The binder covered a surface of helices, strands and loops on flavin reductase from a Rhodospirillaceae bacterium, where nonpolar patches lay among charged side chains. All structures and outcomes here came from a prediction model rather than experiment, so real binding may differ.

Target sequence: MSINPRAFRDAMGCFASAVTVISTTTADGQAVGVTVNSFNSVSLEPPLVLFCLRREASNFEHFLASGRFAVNILRRGQDAVSAGFASDGGNFFQTMDSDVSELGNPLIPNTLAMFDCEIEAVHEGGDHVILIGRVSELRHDPDGDPLLYYRGRYSSVGTE

Starting minibinder, 64 residues: NSEEYRKAFLKEAKDFIEKAAKNAKDEEDRKEVKEMKRLYKLAKKGDKEAEKELMEMIMREMNI

The predicted pose of the binder on its target:
């Protein structure tokens, strides 16, 4: 029996996740990015993270060719940034005054956290690949709140 | 800059919806395209709830 994709997505939606934009450059130096909710930690020594990249993403080859990426963990209220980079092939970086990381990755302004990475490994994952990144620089806002994705809705943390 | 982000989002959403309509392969796809078109028209008129729903639909279509 195959699993229904809608049922799979609905069950996965119970796993609240932080929304991230993963950014890199084209060979011509153009800033590109893709919204994912598949970012996770992998290792402390060496410092490794991962995300899953859809093979049909328009920017798929740019990530592999550059061999690097930045993880931009989005902040509460950055819904439009999330949606803008979720649409395939958009050039949403033209709407913002972005910085550039030490490795040359474009950075989204005012995010909750950033990880600057070189690609360490790429693994098969069906209709996605798993990219392992080795972290060379990171930062975070200790006082900020994340943009969350839960059951197909944008959310954030509550105050307790 | 929030208005600049909104305008950029609506431009990208329009392109996304057009591609989705072109690539629709079954009735479920066509229903989703109709809903996105409805939300887009409302969002263009300043309906912030419709805008947020459209953002969420695009996120869902492009992610697991």
């Amino acid at each position: 029996m195959s699993i229904n994709p809608r049922a799979f997505r609905d069950a996965m939606g119970c796993f609240a996740s932080a929304v991230t934009v993963i950014s890199t450059t084209t060979a011509d130096g153009q800033a590109v990015g893709v919204t994912v909710n598949s970012f996770n930690s992998v290792s402390l020594e060496p410092p490794l993270v991962l995300f899953c990249l859809r093979r049909e993403a328009s920017n798929f080859e740019h990530f592999l060719a550059s061999g690097r990426f930045a993880v931009n963990i989005l902040r509460r209220g950055q819904d439009a940034v999330s949606a803008g980079f979720a649409s395939d092939g958009g050039n949403f970086f033209q709407t913002m005054d972005s910085d550039v990381s030490e490795l040359g990755n474009p950075l989204i302004p005012n995010t909750l956290a950033m990880f600057d990475c070189e690609i360490e490994a790429v693994h098969e994952g069906g209709d996605h690949v798993i990219l392992i990144g080795r972290v060379s620089e990171l930062r975070h806002d200790p006082d900020g709140d994340p943009l969350l994705y839960y059951r197909g809705r944008y959310s954030s943390v509550g105050t307790e | 800059n929030s208005e600049e982000y909104r305008k950029a989002f609506l431009k990208e959403a329009k392109d996304f919806i057009e591609k989705a309509a072109k690539n629709a392969k079954d009735e479920e796809d066509r229903k989703e395209v109709k809903e996105m078109k409805r939300l887009y028209k409302l969002a263009k008129k300043g309906d912030k709830e419709a805008e947020k729903e459209l953002m969420e639909m695009i996120m869902r279509e492009m992610n697991i």

The binder's first helix lay against the target's Phe92 and Thr95, its second faced Arg6, and its third ran from Ala80 toward Tyr154. Each round was compared with the parent sequence, the best design up to then.

## Round 1: positions 4 and 59

Glu4→Gln and Met59→His greatly improved predicted binding. Met59 had filled a site lined by the target's Val19, Thr35, Asn37, Tyr149 and Tyr154. Histidine kept much of that packing and added hydrogen bonds to Asn37, Ser82 and Tyr154, suggesting that a polar ring suited this partly polar site. Gln4 hydrogen-bonded to the backbone of the target's Thr95, which glutamate had only grazed. Either change could have contributed, and both were carried forward.

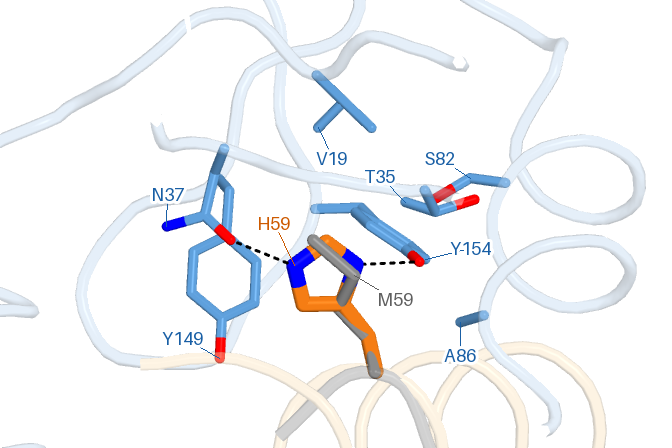
Met59→His near the target's Asn37, Ser82 and Tyr154, with the old side chain gray, the new one orange and target residues blue. Dashes in these pictures mark polar contacts in a single prediction; the text counts only contacts that most of the models share.

## Round 2: positions 9 and 55

With Phe9→Tyr and Met55→Tyr, the modelled interaction got much weaker. Tyr9 kept the target's Ala83 and reached Phe92, while Tyr55 kept methionine's contacts with Asp79, Ala80 and Ala83 and added Tyr154. These extra contacts did not explain the loss.

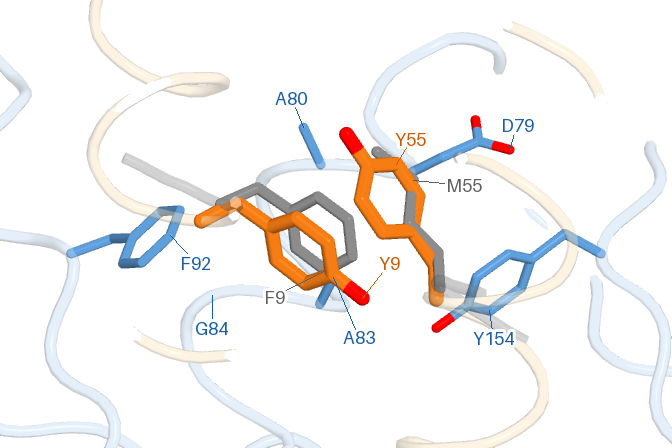
Met55→Tyr and Phe9→Tyr beside the target's Ala80, Ala83, Phe92 and Tyr154.

## Round 3: positions 26 and 55

Asp26→Tyr with Met55→Val was computed to be highly unfavorable, and the binder could not be placed reliably. Loop residue Asp26 had made no lasting target contact. Short, branched valine may have failed to span the target's Ala80 and Ala83 as methionine did.

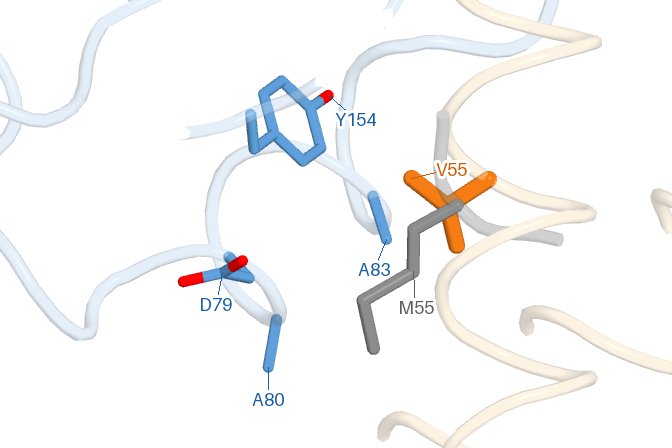
Met55→Val with the target's Asp79, Ala80, Ala83 and Tyr154.

## Round 4: positions 28 and 55

Predicted binding fell sharply with Glu28→Lys and Met55→Phe, again leaving the pose uncertain. Glu28 had rested against the target's Arg6, which would be expected to repel lysine. A rigid ring at binder position 55 may also have fitted less well than flexible methionine.

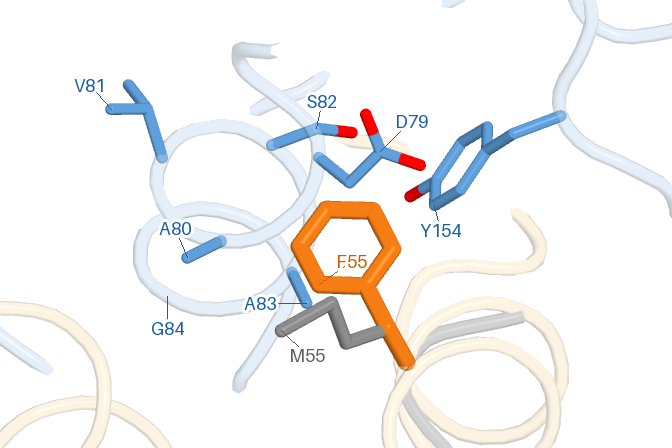
Met55→Phe near the target's Ala80 and Ala83, with the variant superimposed on the earlier pose.

## Round 5: positions 5, 8, 28 and 64

Tyr5→Trp, Ala8→Phe, Glu28→Gln and Ile64→Leu together reduced predicted binding. Trp5 gave up the target's Val81, Thr95 and Met96 for Ala80 and Phe92, and the binder's Gln4 lost its hydrogen bond. Leu64 kept the target's His128 but lost Phe8, Met12 and Asn37. The new residues at 8 and 28 retained their old partners, so poorer fit at either end of the binder was a plausible cause.

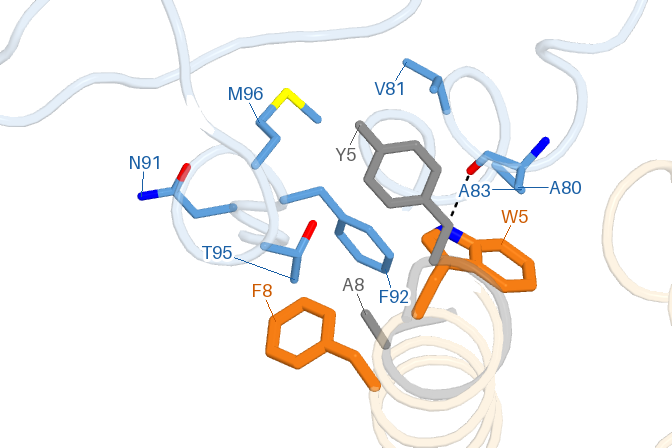
Tyr5→Trp and Ala8→Phe around the target's Ala80, Phe92, Thr95 and Met96.

## Round 6: positions 8 and 63

The modelled interaction weakened with Ala8→Val and Asn63→Asp. Valine touched the target's Phe92 and Thr95 as alanine had, but the neighboring Gln4 lost its bond to Thr95, perhaps because added bulk displaced the helix. Asp63 traded a backbone hydrogen bond with the target's Arg9 for a bond to Asn37, and the binder's Lys52 left Tyr154.

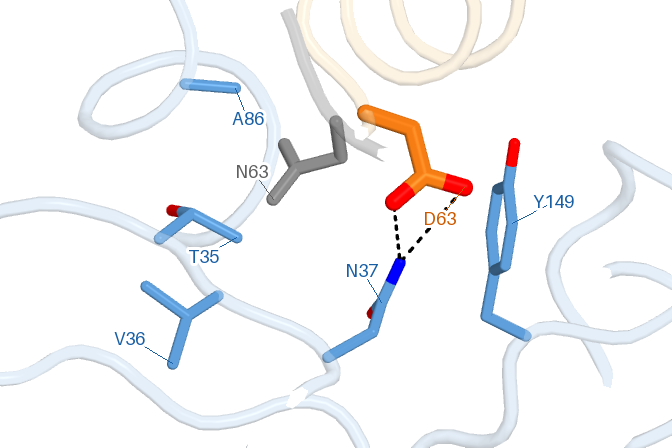
Asn63→Asp near the target's Thr35, Val36 and Asn37.

## Round 7: positions 8 and 16

Ala8→Trp and Phe16→Gln reduced predicted binding greatly, and no dependable pose emerged. Tryptophan may have been too large for alanine's place against the target's Phe92 and Thr95. Glutamine also removed the ring that had covered the target's Ser87.

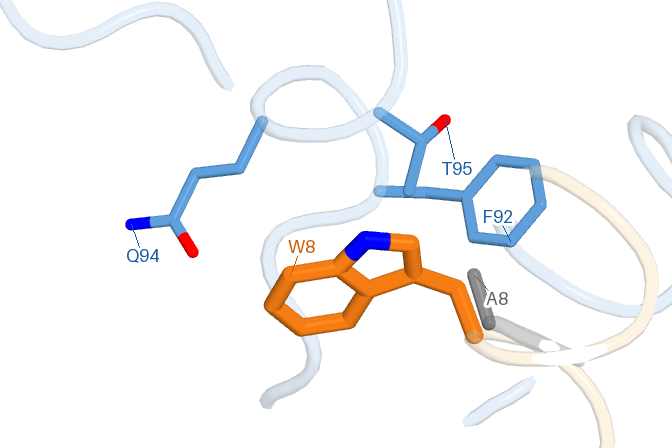
Ala8→Trp beside the target's Phe92, Gln94 and Thr95.

## Round 8: positions 5 and 64

The pairing of Tyr5→Phe and Ile64→Leu was computed to be unfavorable. Phe5 kept tyrosine's contacts and added the target's Ala80 and Phe92. Leu64 again lost the target's Phe8 and Met12, hinting that isoleucine's branching fitted this nonpolar patch better, although the missing tyrosine hydroxyl could also have mattered.

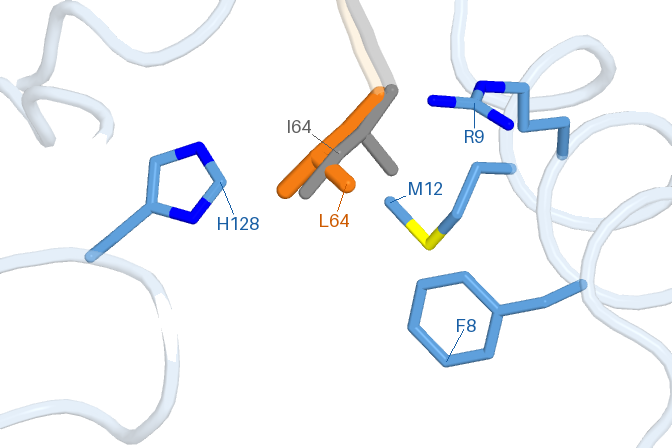
Ile64→Leu among the target's Phe8, Arg9, Met12 and His128.

## Round 9: positions 55 and 60

Met55→Gln and Arg60→Trp made the modelled interaction weaker. Trp60 removed a positive charge near the target's Arg153 and spread over Arg9, Asp10, Tyr149 and Gly152. Gln55, however, held only Ala83, losing Asp79 and Ala80. That thinner packing may have outweighed any benefit from the ring.

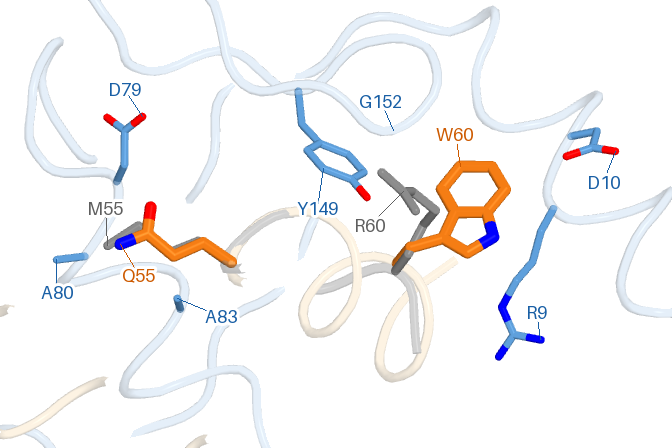
Arg60→Trp and Met55→Gln with the target's Arg9, Asp10, Ala83 and Tyr149.

## Round 10: positions 63 and 64

Predicted binding was essentially unchanged by Asn63→Gly and Ile64→Asn. The binder's tail rearranged: Gly63 bonded through its backbone to the target's His128 instead of Arg9, and Asn64 left the Phe8 and Met12 patch to touch Val36 and hydrogen-bond to the Arg54 backbone. Polar contacts apparently compensated for lost packing, and the parent sequence stayed.

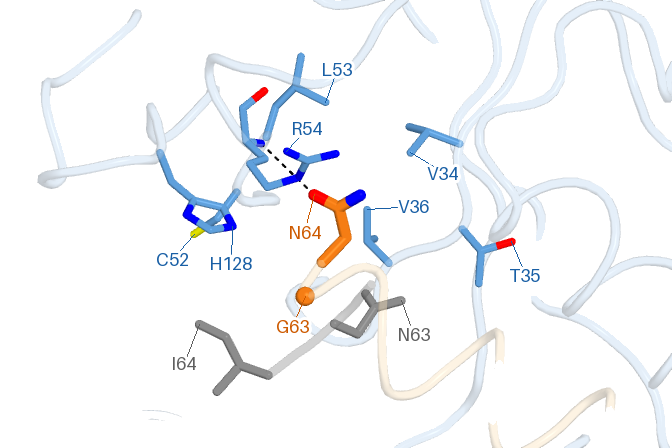
Ile64→Asn and Asn63→Gly near the target's Val36, Arg54 and His128, with the old binder superimposed on the new pose.

## Round 11: positions 19 and 56

Lys19→Arg and Glu56→Asp improved predicted binding. Lysine had lacked a stable partner, whereas arginine hydrogen-bonded to the backbone of the target's Ser87. Asp56 lost glutamate's salt bridge to the target's Arg153 but still touched it and kept the bond to Tyr154's backbone. The binder's Met55 also reached Tyr154, so the shorter acid may have let the helix settle differently. Both changes joined the parent sequence.

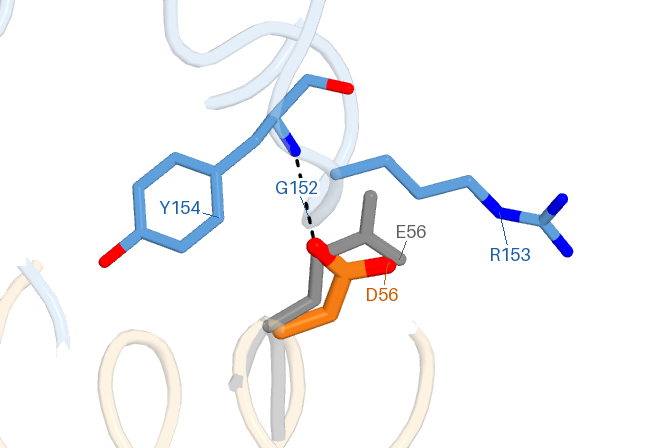
Glu56→Asp beside the target's Gly152, Arg153 and Tyr154.

## Round 12: positions 32, 40, 58 and 60

The modelled interaction got stronger with Glu32→Asp, Tyr40→His, Ile58→Val and Arg60→Tyr. Arg60 had sat near the target's like-charged Arg6. Tyr60 instead lay against Arg9, hydrogen-bonded to Asp10 and used its backbone to bond with Arg9 and Tyr149. Asp32 preserved the salt bridge to the target's Arg6, Val58 stayed on Ala86 and Ser87, and position 40 remained without a steady contact. Tyrosine was the likeliest contributor, though it was not tested alone. All four changes were kept.

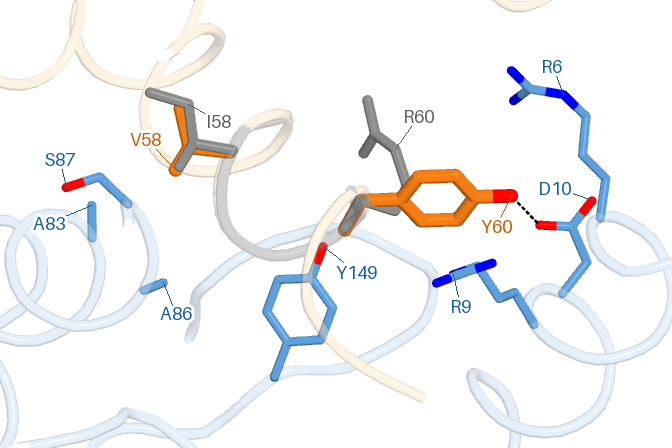
Arg60→Tyr and Ile58→Val with the target's Arg9, Asp10, Ala86 and Ser87.

## Round 13: positions 28 and 61

Glu28→Asp and Glu61→Asn left predicted binding about the same. Asp28 maintained the salt bridge to the target's Arg6, suggesting that charge mattered more than length. The binder's residues 60 and 61 lost backbone bonds to the target's Arg9, while Tyr60 gained Arg6. Neither change was adopted.

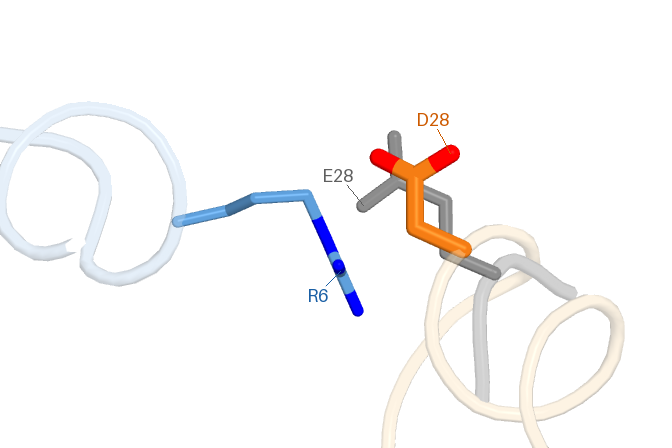
Glu28→Asp next to the target's Arg6.

## Round 14: positions 16 and 62

Phe16→Trp with Met62→Arg was computed to be unfavorable. Trp16 covered the target's Ser87 as phenylalanine had. Arg62 kept methionine's contacts and formed a salt bridge with the target's Asp88, but also approached the positive Arg54. That repulsion, or the loss of backbone bonds from binder residues 60 and 61 to Arg9, may have outweighed the gain.

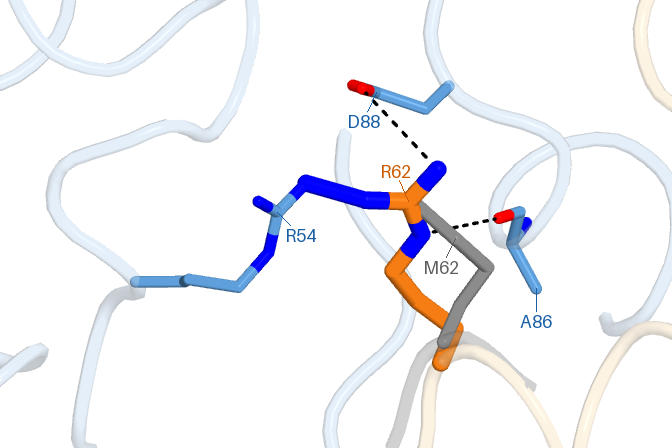
Met62→Arg among the target's Arg54, Ala86 and Asp88.

## Round 15: positions 28 and 56

After Glu28→Tyr and Asp56→Val, predicted binding was greatly reduced. Neither new residue held a steady contact. Position 28 lost its salt bridge to the target's Arg6, and position 56 lost Tyr149, Arg153 and Tyr154. Both sites probably favored an acid beside the target's arginines.

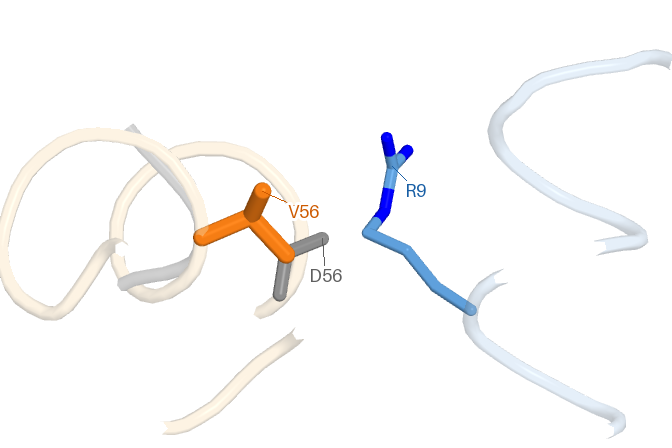
Asp56→Val and the target's Arg9, with the old binder superimposed on the new pose.

## Round 16: positions 5 and 55

Tyr5→Leu and Met55→Lys weakened the modelled interaction considerably. Leu5 gained the target's Ala80 but no longer reached Thr95 or Met96. Lys55 kept methionine's partners and added a salt bridge to the target's Asp79, yet placing a charge against the alanine surface may have been costly.

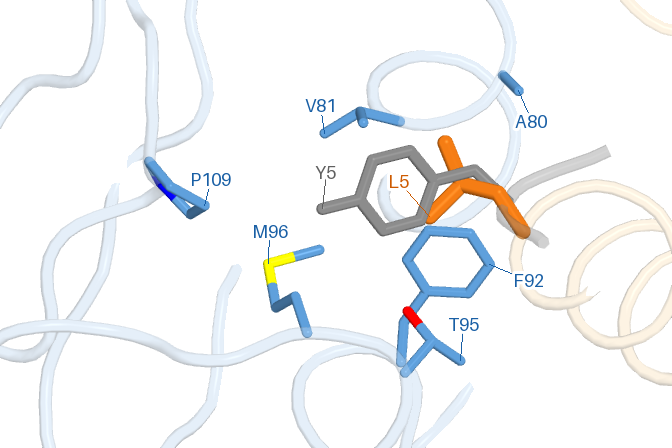
Tyr5→Leu among the target's Ala80, Val81, Phe92, Thr95 and Met96.

## What the target wanted

The best design came from round 12 and carried the changes from rounds 1, 11 and 12. Its predicted binding was far stronger than the start's, with a confidently modelled interface.

Final sequence: NSEQYRKAFLKEAKDFIERAAKNAKDEEDRKDVKEMKRLHKLAKKGDKEAEKELMDMVHYEMNI

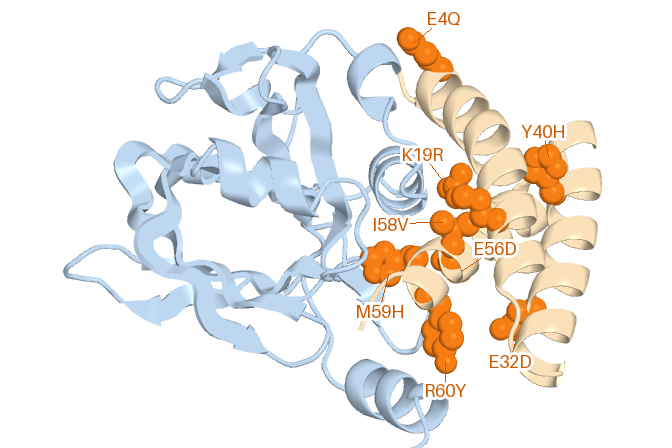
The final complex, with the target pale blue, the binder pale orange and side chains that differ from the start as orange spheres.

Every round combined changes, so individual preferences remained inferences. On the binder's third helix, the predictions favored flexible, uncharged Met55 over the target's Ala80 and Ala83, an acid at 56 beside Arg153, histidine at 59 bonding to Asn37 and Tyr154, and tyrosine at 60 against Arg9 and Asp10. On the first helix, they favored Tyr5 and a small Ala8 against the target's Phe92 and Thr95, with Gln4 and Arg19 bonding to the target backbone. Acids at binder positions 28 and 32 suited the target's Arg6, and the tail accepted either Ile64 or the Gly63 and Asn64 pair.

The predictions argued against replacing the binder's Met55 or Tyr5, enlarging Ala8, using leucine at 64, removing the acids at 28 and 56, or putting positive charges near the target's arginines.